User: The target is a bacterial thioredoxin, a small redox protein. Where does this antibody Fv sit on it?

Target: MTDTQQIITLNQDNFDSTISQGVTLVDFYADWCGPCRMLTPVLEEIVKVMAGKLRVGKVDIDANQKIAGTFSVTSVPTMILFKDGKEVNRLVGLRDLDGLKQFVSTVI

Starting Fv: VH: EVQLQQSGPELVKPGASVKISCKASGYDFTQYNMNWMKQSPEKSLEWIGEISPSKGKATDNQKFKAKATLTVDKSSSTAYMQLKSLTSEDSAVYYCARGITIYWGQGTSVTVSS VL: DIVLTQSPASLAVSLGQRATISCRASESLLAMGFNMLQWYQQKPGQPPKVLIYAATWIVSGVPARFSGSGSGTDFSLNIHPVEEDDIAMYFCQQAKKRQLTFGGGTKLEIK

Modelled complex:
């Protein structure tokens, strides 16, 4: 198992450095969010399929309210796509693997 | 790859307590909540609760709140469930499962007999 | 709590035929336009294995003969063609509420 095949838990300490270079997909979630829980297997799949092209991170909005506020995340799940530290697209709600591949393809 | 290794079978007397372990390997233990399920001899499944390793916080099914206590040890990548005041109704196979229940431990049989 | 009622409790099917397992929820499982329902297979002596998320999204590596359908309160798991390897218990599970609940299970046998 390598870091490129894992979802990265993001917090105030590592958020900026993680999104700063390359393409990073960030999942904003909460433990009380049923749809968020359903999204996790899809994220595990895309991190493997897109290894080397995409980092995948996740942010618990309850534990990281400042980060969620910075990006105006008001509903979960919200996925934000970053390129070289800049938000380039976002997606609210669930997608299956093909939908998520299509979403990230807008940047890769 | 991802493995959840549970502790072995328990044969215990009514009124006793048991502590079941679930050792995780092949992933960052703090990335996913750990769920616990009970499967009765009739094969029905019941969710006991989940625990966040990063927060150390459990959310319990109200039915099991007085019965089960969920904990984690981050340094050993191990989740624990303690069952107390055991009765025959607690005889079951207990599972840990990562996240939304994709990876399951092999199960721990608990038999409560006098 | 959301109650999931599976039917039938037991099903015997000839090899190569279709097996259909029903799961009915006591309230709609839609959340954000998606059905919060999973299907599991459990073979004797083994832990459950997830087959399908969101009612219809087949998990990578699960054989194409498995499919899910339905929405709202009525869902089905279909297996076609049934193979010997499919002898197992099958469960539905909802994840709409934080309080997870499971159907009572359906035992699939080869006739």
């Amino acid at each position: 198992m390598t870091d490129t095949q894992q979802i990265i838990t993001l917090n105030q300490d590592n958020f900026d450095s993680t999104i700063s270079q390359g393409v990073t997909l960030v999942d904003f979630y909460a433990d009380w969010c049923g749809p968020c829980r359903m999204l996790t297997p899809v994220l595990e799949e895309i991190v493997k399929v897109m290894a080397g092209k995409l980092r995948v991170g996740k942010v618990d909005i309850d534990a990281n309210q400042k980060i969620a506020g910075t990006f105006s995340v008001t509903s979960v799940p919200t996925m934000i796509l970053f390129k070289d530290g800049k938000e380039v697209n976002r997606l609210v709600g669930l997608r299956d693997l093909d939908g998520l591949k299509q979403f990230v393809s807008t940047v890769i | 790859e991802v493995q959840l290794q549970q502790s072995g079978p328990e044969l215990v007397k009514p009124g006793a307590s048991v502590k079941i372990s679930c050792k995780a390997s092949g992933y960052d233990f703090t990335q996913y909540n750990m769920n616990w399920m009970k499967q009765s001899p009739e094969k029905s499944l019941e969710w006991i609760g989940e625990i966040s390793p990063s927060k150390g916080k459990a959310t319990d099914n109200q039915k099991f709140k007085a019965k089960a206590t969920l904990t984690v040890d981050k340094s050993s990548s191990t989740a624990y469930m303690q069952l107390k005041s055991l009765t025959s109704e607690d005889s079951a196979v207990y599972y840990c499962a990562r996240g939304i229940t994709i990876y399951w431990g092999q199960g721990t049989s608990v038999t409560v007999s006098s | 709590d959301i109650v999931l009622t599976q039917s039938p409790a037991s099903l015997a099917v000839s090899l190569g035929q279709r097996a259909t397992i029903s799961c009915r929820a006591s309230e709609s499982l839609l959340a954000m336009g998606f059905n919060m329902l999973q299907w599991y297979q459990q073979k004797p002596g083994q832990p459950p294995k997830v087959l399908i998320y969101a009612a219809t999204w087949i998990v990578s590596g699960v054989p194409a003969r498995f499919s899910g359908s339905g929405s709202g309160t009525d869902f089905s798991l279909n297996i076609h063609p049934v193979e010997e390897d499919d002898i197992a218990m099958y469960f539905c599970q909802q994840a709409k509420k934080r309080q997870l609940t499971f159907g009572g299970g359906t035992k699939l046998e080869i006739k």

Model: It covers the surface from Asp31 to Glu44, plus neighboring patches around Ile7, Asp60 and Leu94. Numbering runs sequentially along each chain; antibody residues are marked VH or VL, and all others belong to the target. Structures and binding effects here are computed, not measured.

User: The first step is VL F34Y, in CDR-L1. What happens?

Model: VL Phe34 packs against Leu94. The mutation is predicted to be harmful, so the parent stays. The tyrosine cannot be placed reliably, which leaves it uncertain whether its hydroxyl is unwelcome beside that nonpolar residue.

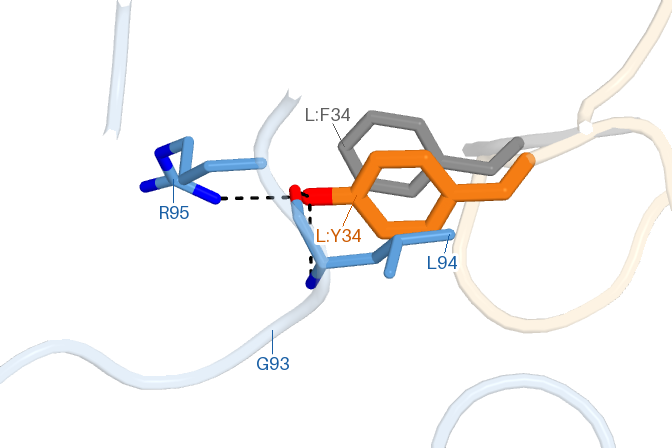
VL F34Y near Gly93, Leu94 and Arg95, with the old side chain gray, the new one orange and target residues blue. In every panel, a dashed line is a polar contact in that particular model; the text goes by what most predictions agree on, which may be fewer bonds.

User: What about VL V59Y, in CDR-L2?

Model: VL Val59 has no consistent target contact. Predicted binding is improved, making this the new parent. The tyrosine only grazes Pro41, while VL Ala54 gains packing on Met38 and VL Arg98 a salt bridge with Asp31. The benefit may be indirect.

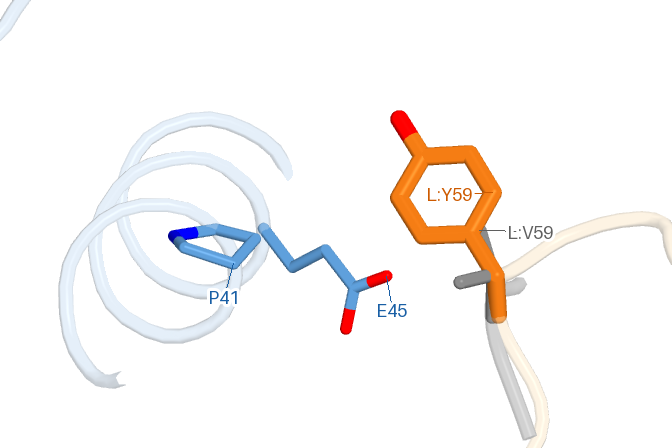
VL V59Y with Pro41 and Glu45.

User: And VH S54Y, in CDR-H2?

Model: VH Ser54 also lacks a lasting contact. The modelled interaction gets stronger, and the mutation is kept. The tyrosine packs against Thr9 and Asp60 and hydrogen-bonds to Asn64, probably bridging a gap serine cannot span. VH Asn33 gains a hydrogen bond to Asp31, though the two contacts gained elsewhere in the previous step disappear.

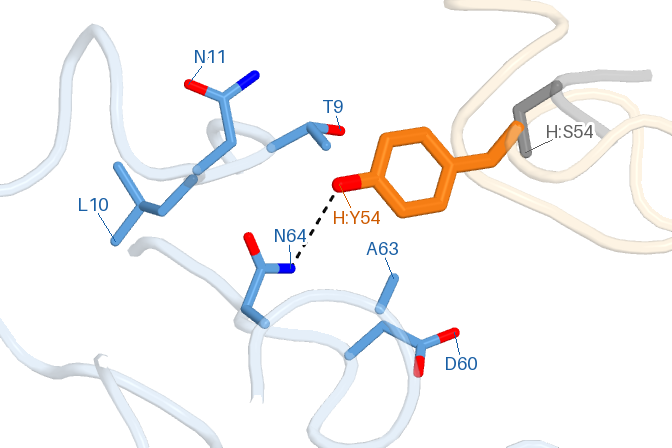
VH S54Y with Thr9, Asp60 and Asn64.

User: What does VH I100S do in CDR-H3?

Model: VH Ile100 rests on Arg37, Met38 and Pro41. The mutation is predicted to be harmless, and the parent stays. Serine hardly reaches the target, and VL Ala95 loses its backbone hydrogen bond to Arg37. A new salt bridge from VH Glu50 to Arg37 may compensate.

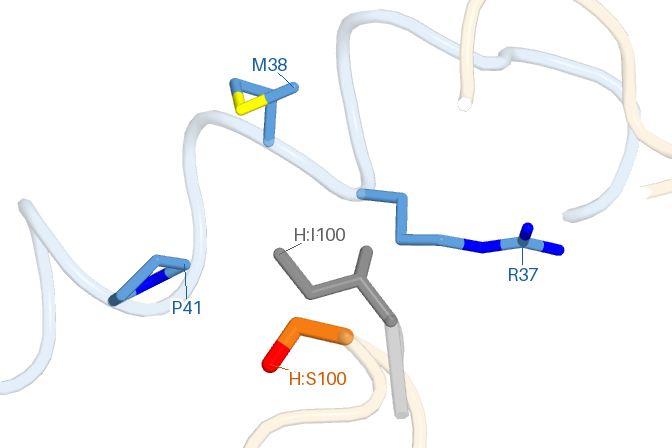
VH I100S with Arg37, Met38 and Pro41.

User: How does VL L37I fare in CDR-L1?

Model: VL Leu37 just brushes Met38. Predicted binding is unchanged, so leucine remains. Isoleucine makes the same faint contact, suggesting that the different branching matters little.

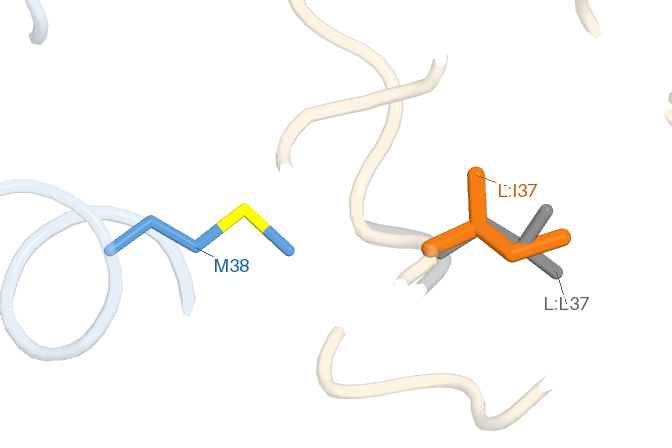
VL L37I beside Met38.

User: What about VH Q31A, in CDR-H1?

Model: VH Gln31 packs on Ile7 and hydrogen-bonds to its backbone, while its own backbone bonds to Lys58. The mutation is predicted to stabilize the complex and joins the parent. Alanine keeps the Lys58 bond and adds a backbone bond to Thr9. VH Asp28 and VH Thr30 also gain bonds to Thr9, and VH Gly26 to Gln6. A smaller side chain probably lets the loop settle closer.

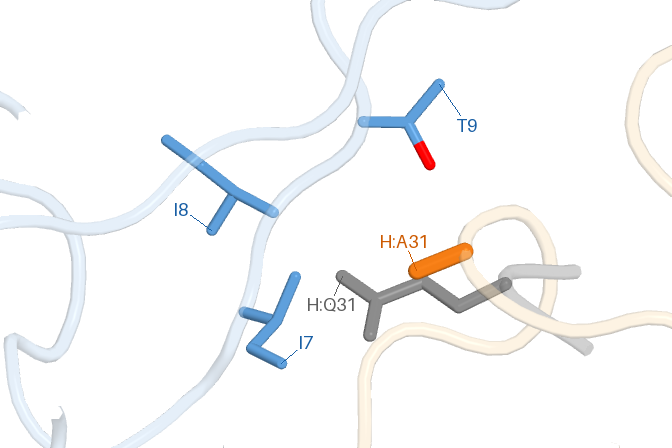
VH Q31A with Ile7, Ile8 and Thr9.

User: And VL R98K, in CDR-L3?

Model: VL Arg98 lies against Asp31 and Trp32. The modelled interaction gets weaker, so arginine stays. Lysine only skims Asp31 and Arg37. Since the charge is the same, arginine's broad, flat guanidinium group is probably what suits this spot.

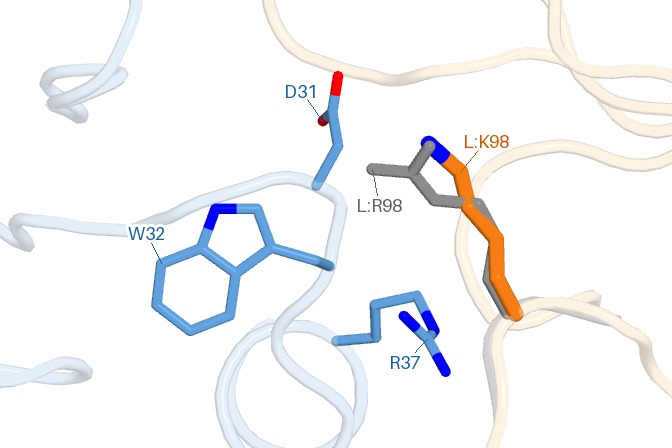
VL R98K with Asp31, Trp32 and Arg37.

User: What happens with VL M36L, in CDR-L1?

Model: VL Met36 packs on Pro35 and Met38. The mutation is predicted to be harmless, and the parent is retained. Leucine keeps both contacts and adds Gly34, so a similarly sized nonpolar side chain seems to serve equally well.

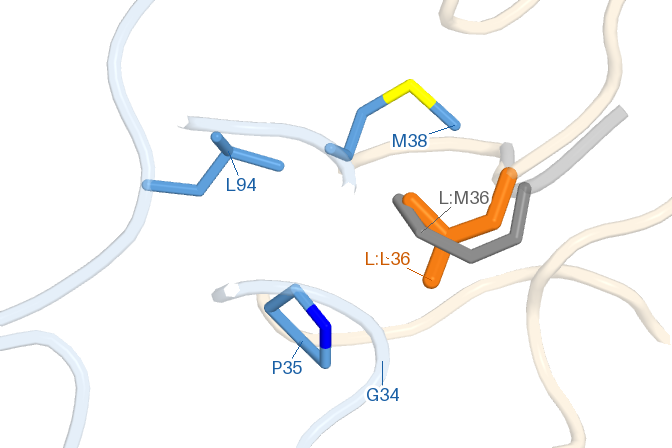
VL M36L with Gly34, Pro35 and Met38.

User: How about VL A95L, in CDR-L3?

Model: VL Ala95 hydrogen-bonds to Arg37 through its backbone. Predicted binding is sharply reduced, and alanine stays. Leucine packs on Met38, but the hydrogen bond is gone. Its bulk probably crowds this part of the interface.

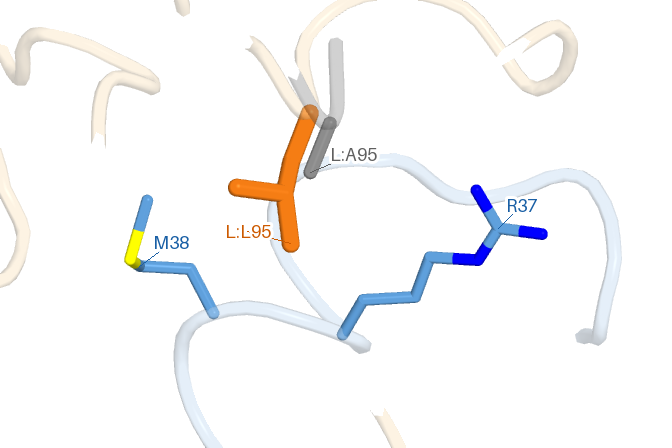
VL A95L with Arg37 and Met38.

User: What does VH I100S do now that the parent carries VH Q31A?

Model: VH Ile100 still contacts Arg37, Met38 and Pro41. Predicted binding is again unchanged, and isoleucine remains. Serine packs only on Pro41, and Arg37 once more trades its bond with VL Ala95 for a salt bridge with VH Glu50, perhaps balancing the losses.

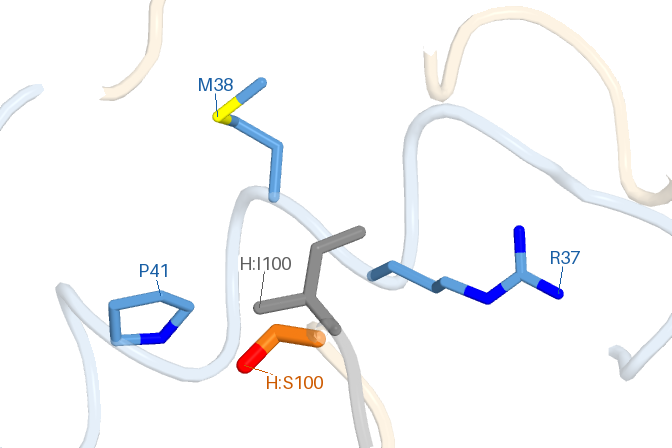
VH I100S with Arg37, Met38 and Pro41.

User: And VL I58L, in CDR-L2?

Model: VL Ile58 makes no regular contact with the target. The swap is predicted to be harmless and is not carried forward. Leucine makes none either, which likely explains the indifference.

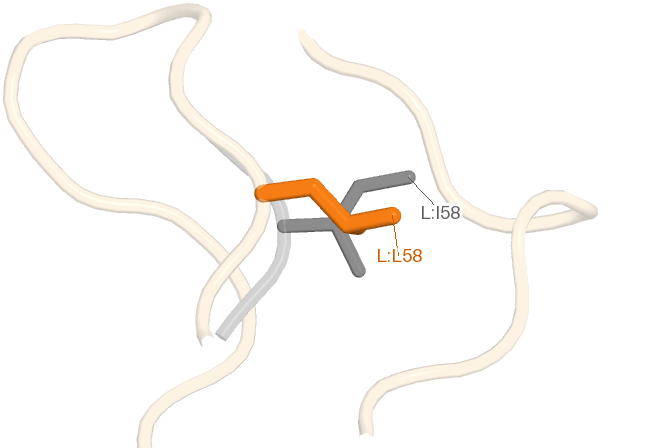
VL I58L, with no target residue near enough to draw.

User: What about VH I100V?

Model: This shortens the side chain lying on Arg37, Met38 and Pro41. The modelled interaction holds steady, as does the parent. Valine keeps Arg37 and Pro41, while VL Gln38 picks up Met38, possibly covering for the missing carbon.

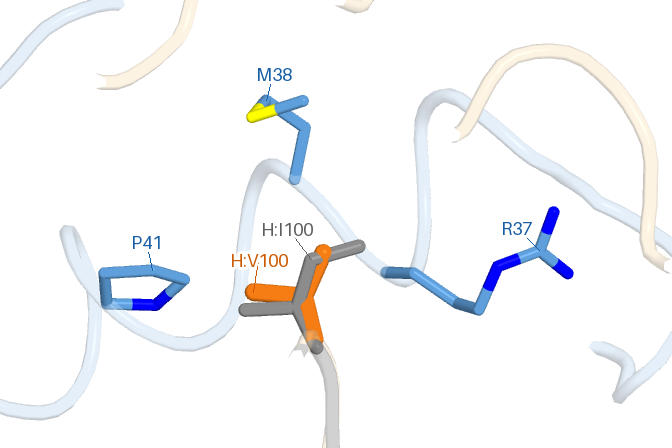
VH I100V with Arg37, Met38 and Pro41.

User: How does VL M36Y fare?

Model: It replaces the methionine resting on Pro35 and Met38. The mutation is predicted to destabilize the complex severely, so it is dropped. Tyrosine keeps both contacts and reaches Leu94, but VL Ala31 loses Pro35, VL Met32 loses Pro77, and VL Ala95 loses its bond to Arg37. Since leucine is tolerated, the larger, rigid ring probably displaces its neighbors.

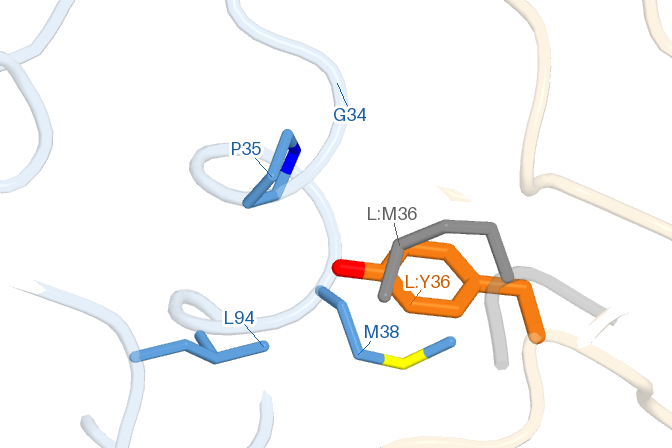
VL M36Y with Pro35, Met38 and Leu94.

User: What does VH D28V do in CDR-H1?

Model: VH Asp28 packs on Ile8 and hydrogen-bonds to both the backbone and side chain of Thr9. The mutation is predicted to be helpful and enters the parent. Valine keeps only the Ile8 packing, so the contacts alone do not explain the gain. A nonpolar group may suit Ile8 better, avoiding the cost of stripping water from a charge.

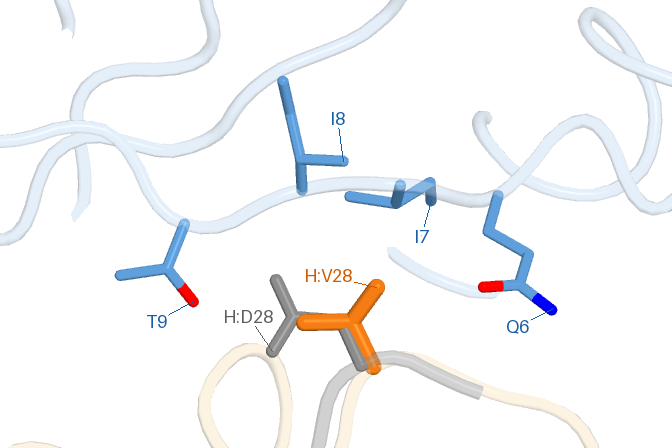
VH D28V with Ile8 and Thr9.

User: And VL A95L on this parent?

Model: VL Ala95 still has its backbone bond to Arg37. Predicted binding is reduced, though less severely than before, and alanine stays. This time leucine packs on Met38 and keeps the bond. Losing that bond therefore cannot be the whole explanation, and bulk remains the likely cause.

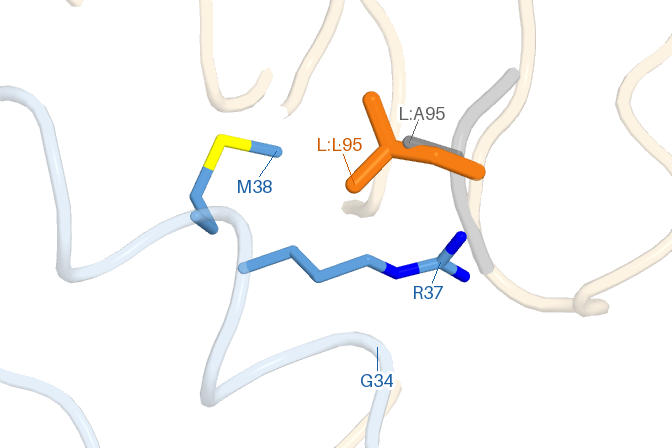
VL A95L with Gly34, Arg37 and Met38.

User: What about VL M36L on this parent?

Model: VL Met36 continues to touch Pro35 and Met38. Predicted binding is unchanged, so methionine remains. Leucine again adds Gly34 to those contacts and appears to be an equivalent fit.

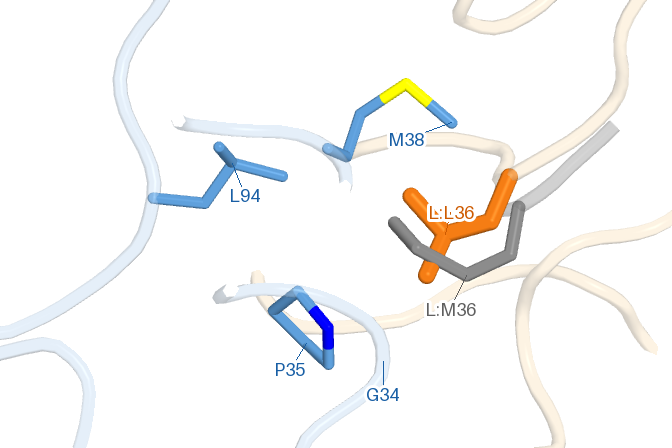
VL M36L with Gly34, Pro35 and Met38.

User: Which design comes out best overall?

Model: The one carrying VH D28V+Q31A+S54Y and VL V59Y. Its predicted binding is greatly improved over the start, and its interface is modelled with confidence.

Final Fv: VH: EVQLQQSGPELVKPGASVKISCKASGYVFTAYNMNWMKQSPEKSLEWIGEISPYKGKATDNQKFKAKATLTVDKSSSTAYMQLKSLTSEDSAVYYCARGITIYWGQGTSVTVSS VL: DIVLTQSPASLAVSLGQRATISCRASESLLAMGFNMLQWYQQKPGQPPKVLIYAATWIYSGVPARFSGSGSGTDFSLNIHPVEEDDIAMYFCQQAKKRQLTFGGGTKLEIK

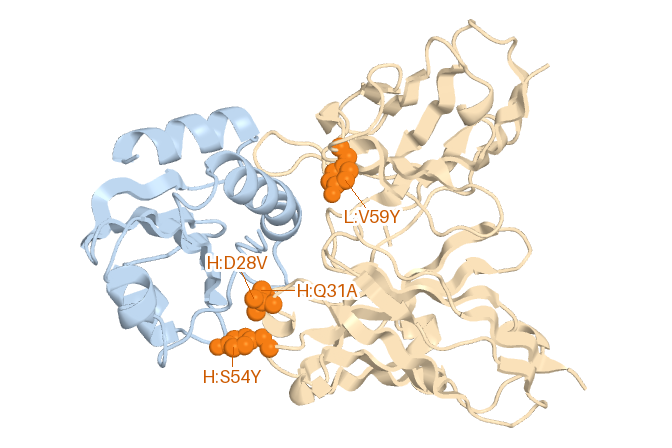
The final complex, with the target pale blue, the Fv pale orange and side chains that differ from the start as orange spheres.

User: So what does this target want from a binder?

Model: Along Gln6 to Thr9, the predictions favor a close-lying loop that makes backbone hydrogen bonds, with a small side chain at VH 31 and a nonpolar one at VH 28. They favor tyrosine at VH 54 to reach Asp60 and Asn64, and at VL 59, where the reason is less clear.

Around Pro35, Met38 and Leu94, they favor fitted nonpolar packing: methionine or leucine at VL 36, and phenylalanine at VL 34. Arginine suits VL 98, against Asp31 and Trp32. Salt bridges from VH Lys55 to Asp31 and Asp60, and from VH Arg98 to Glu44, also line the modelled interface, as does the packing of VL Trp57 on Val42 and Leu94, though no step tests them. VH 100 tolerates smaller side chains.

The predictions argue against extra bulk at VL 36 and VL 95, lysine at VL 98 and, less certainly, tyrosine at VL 34.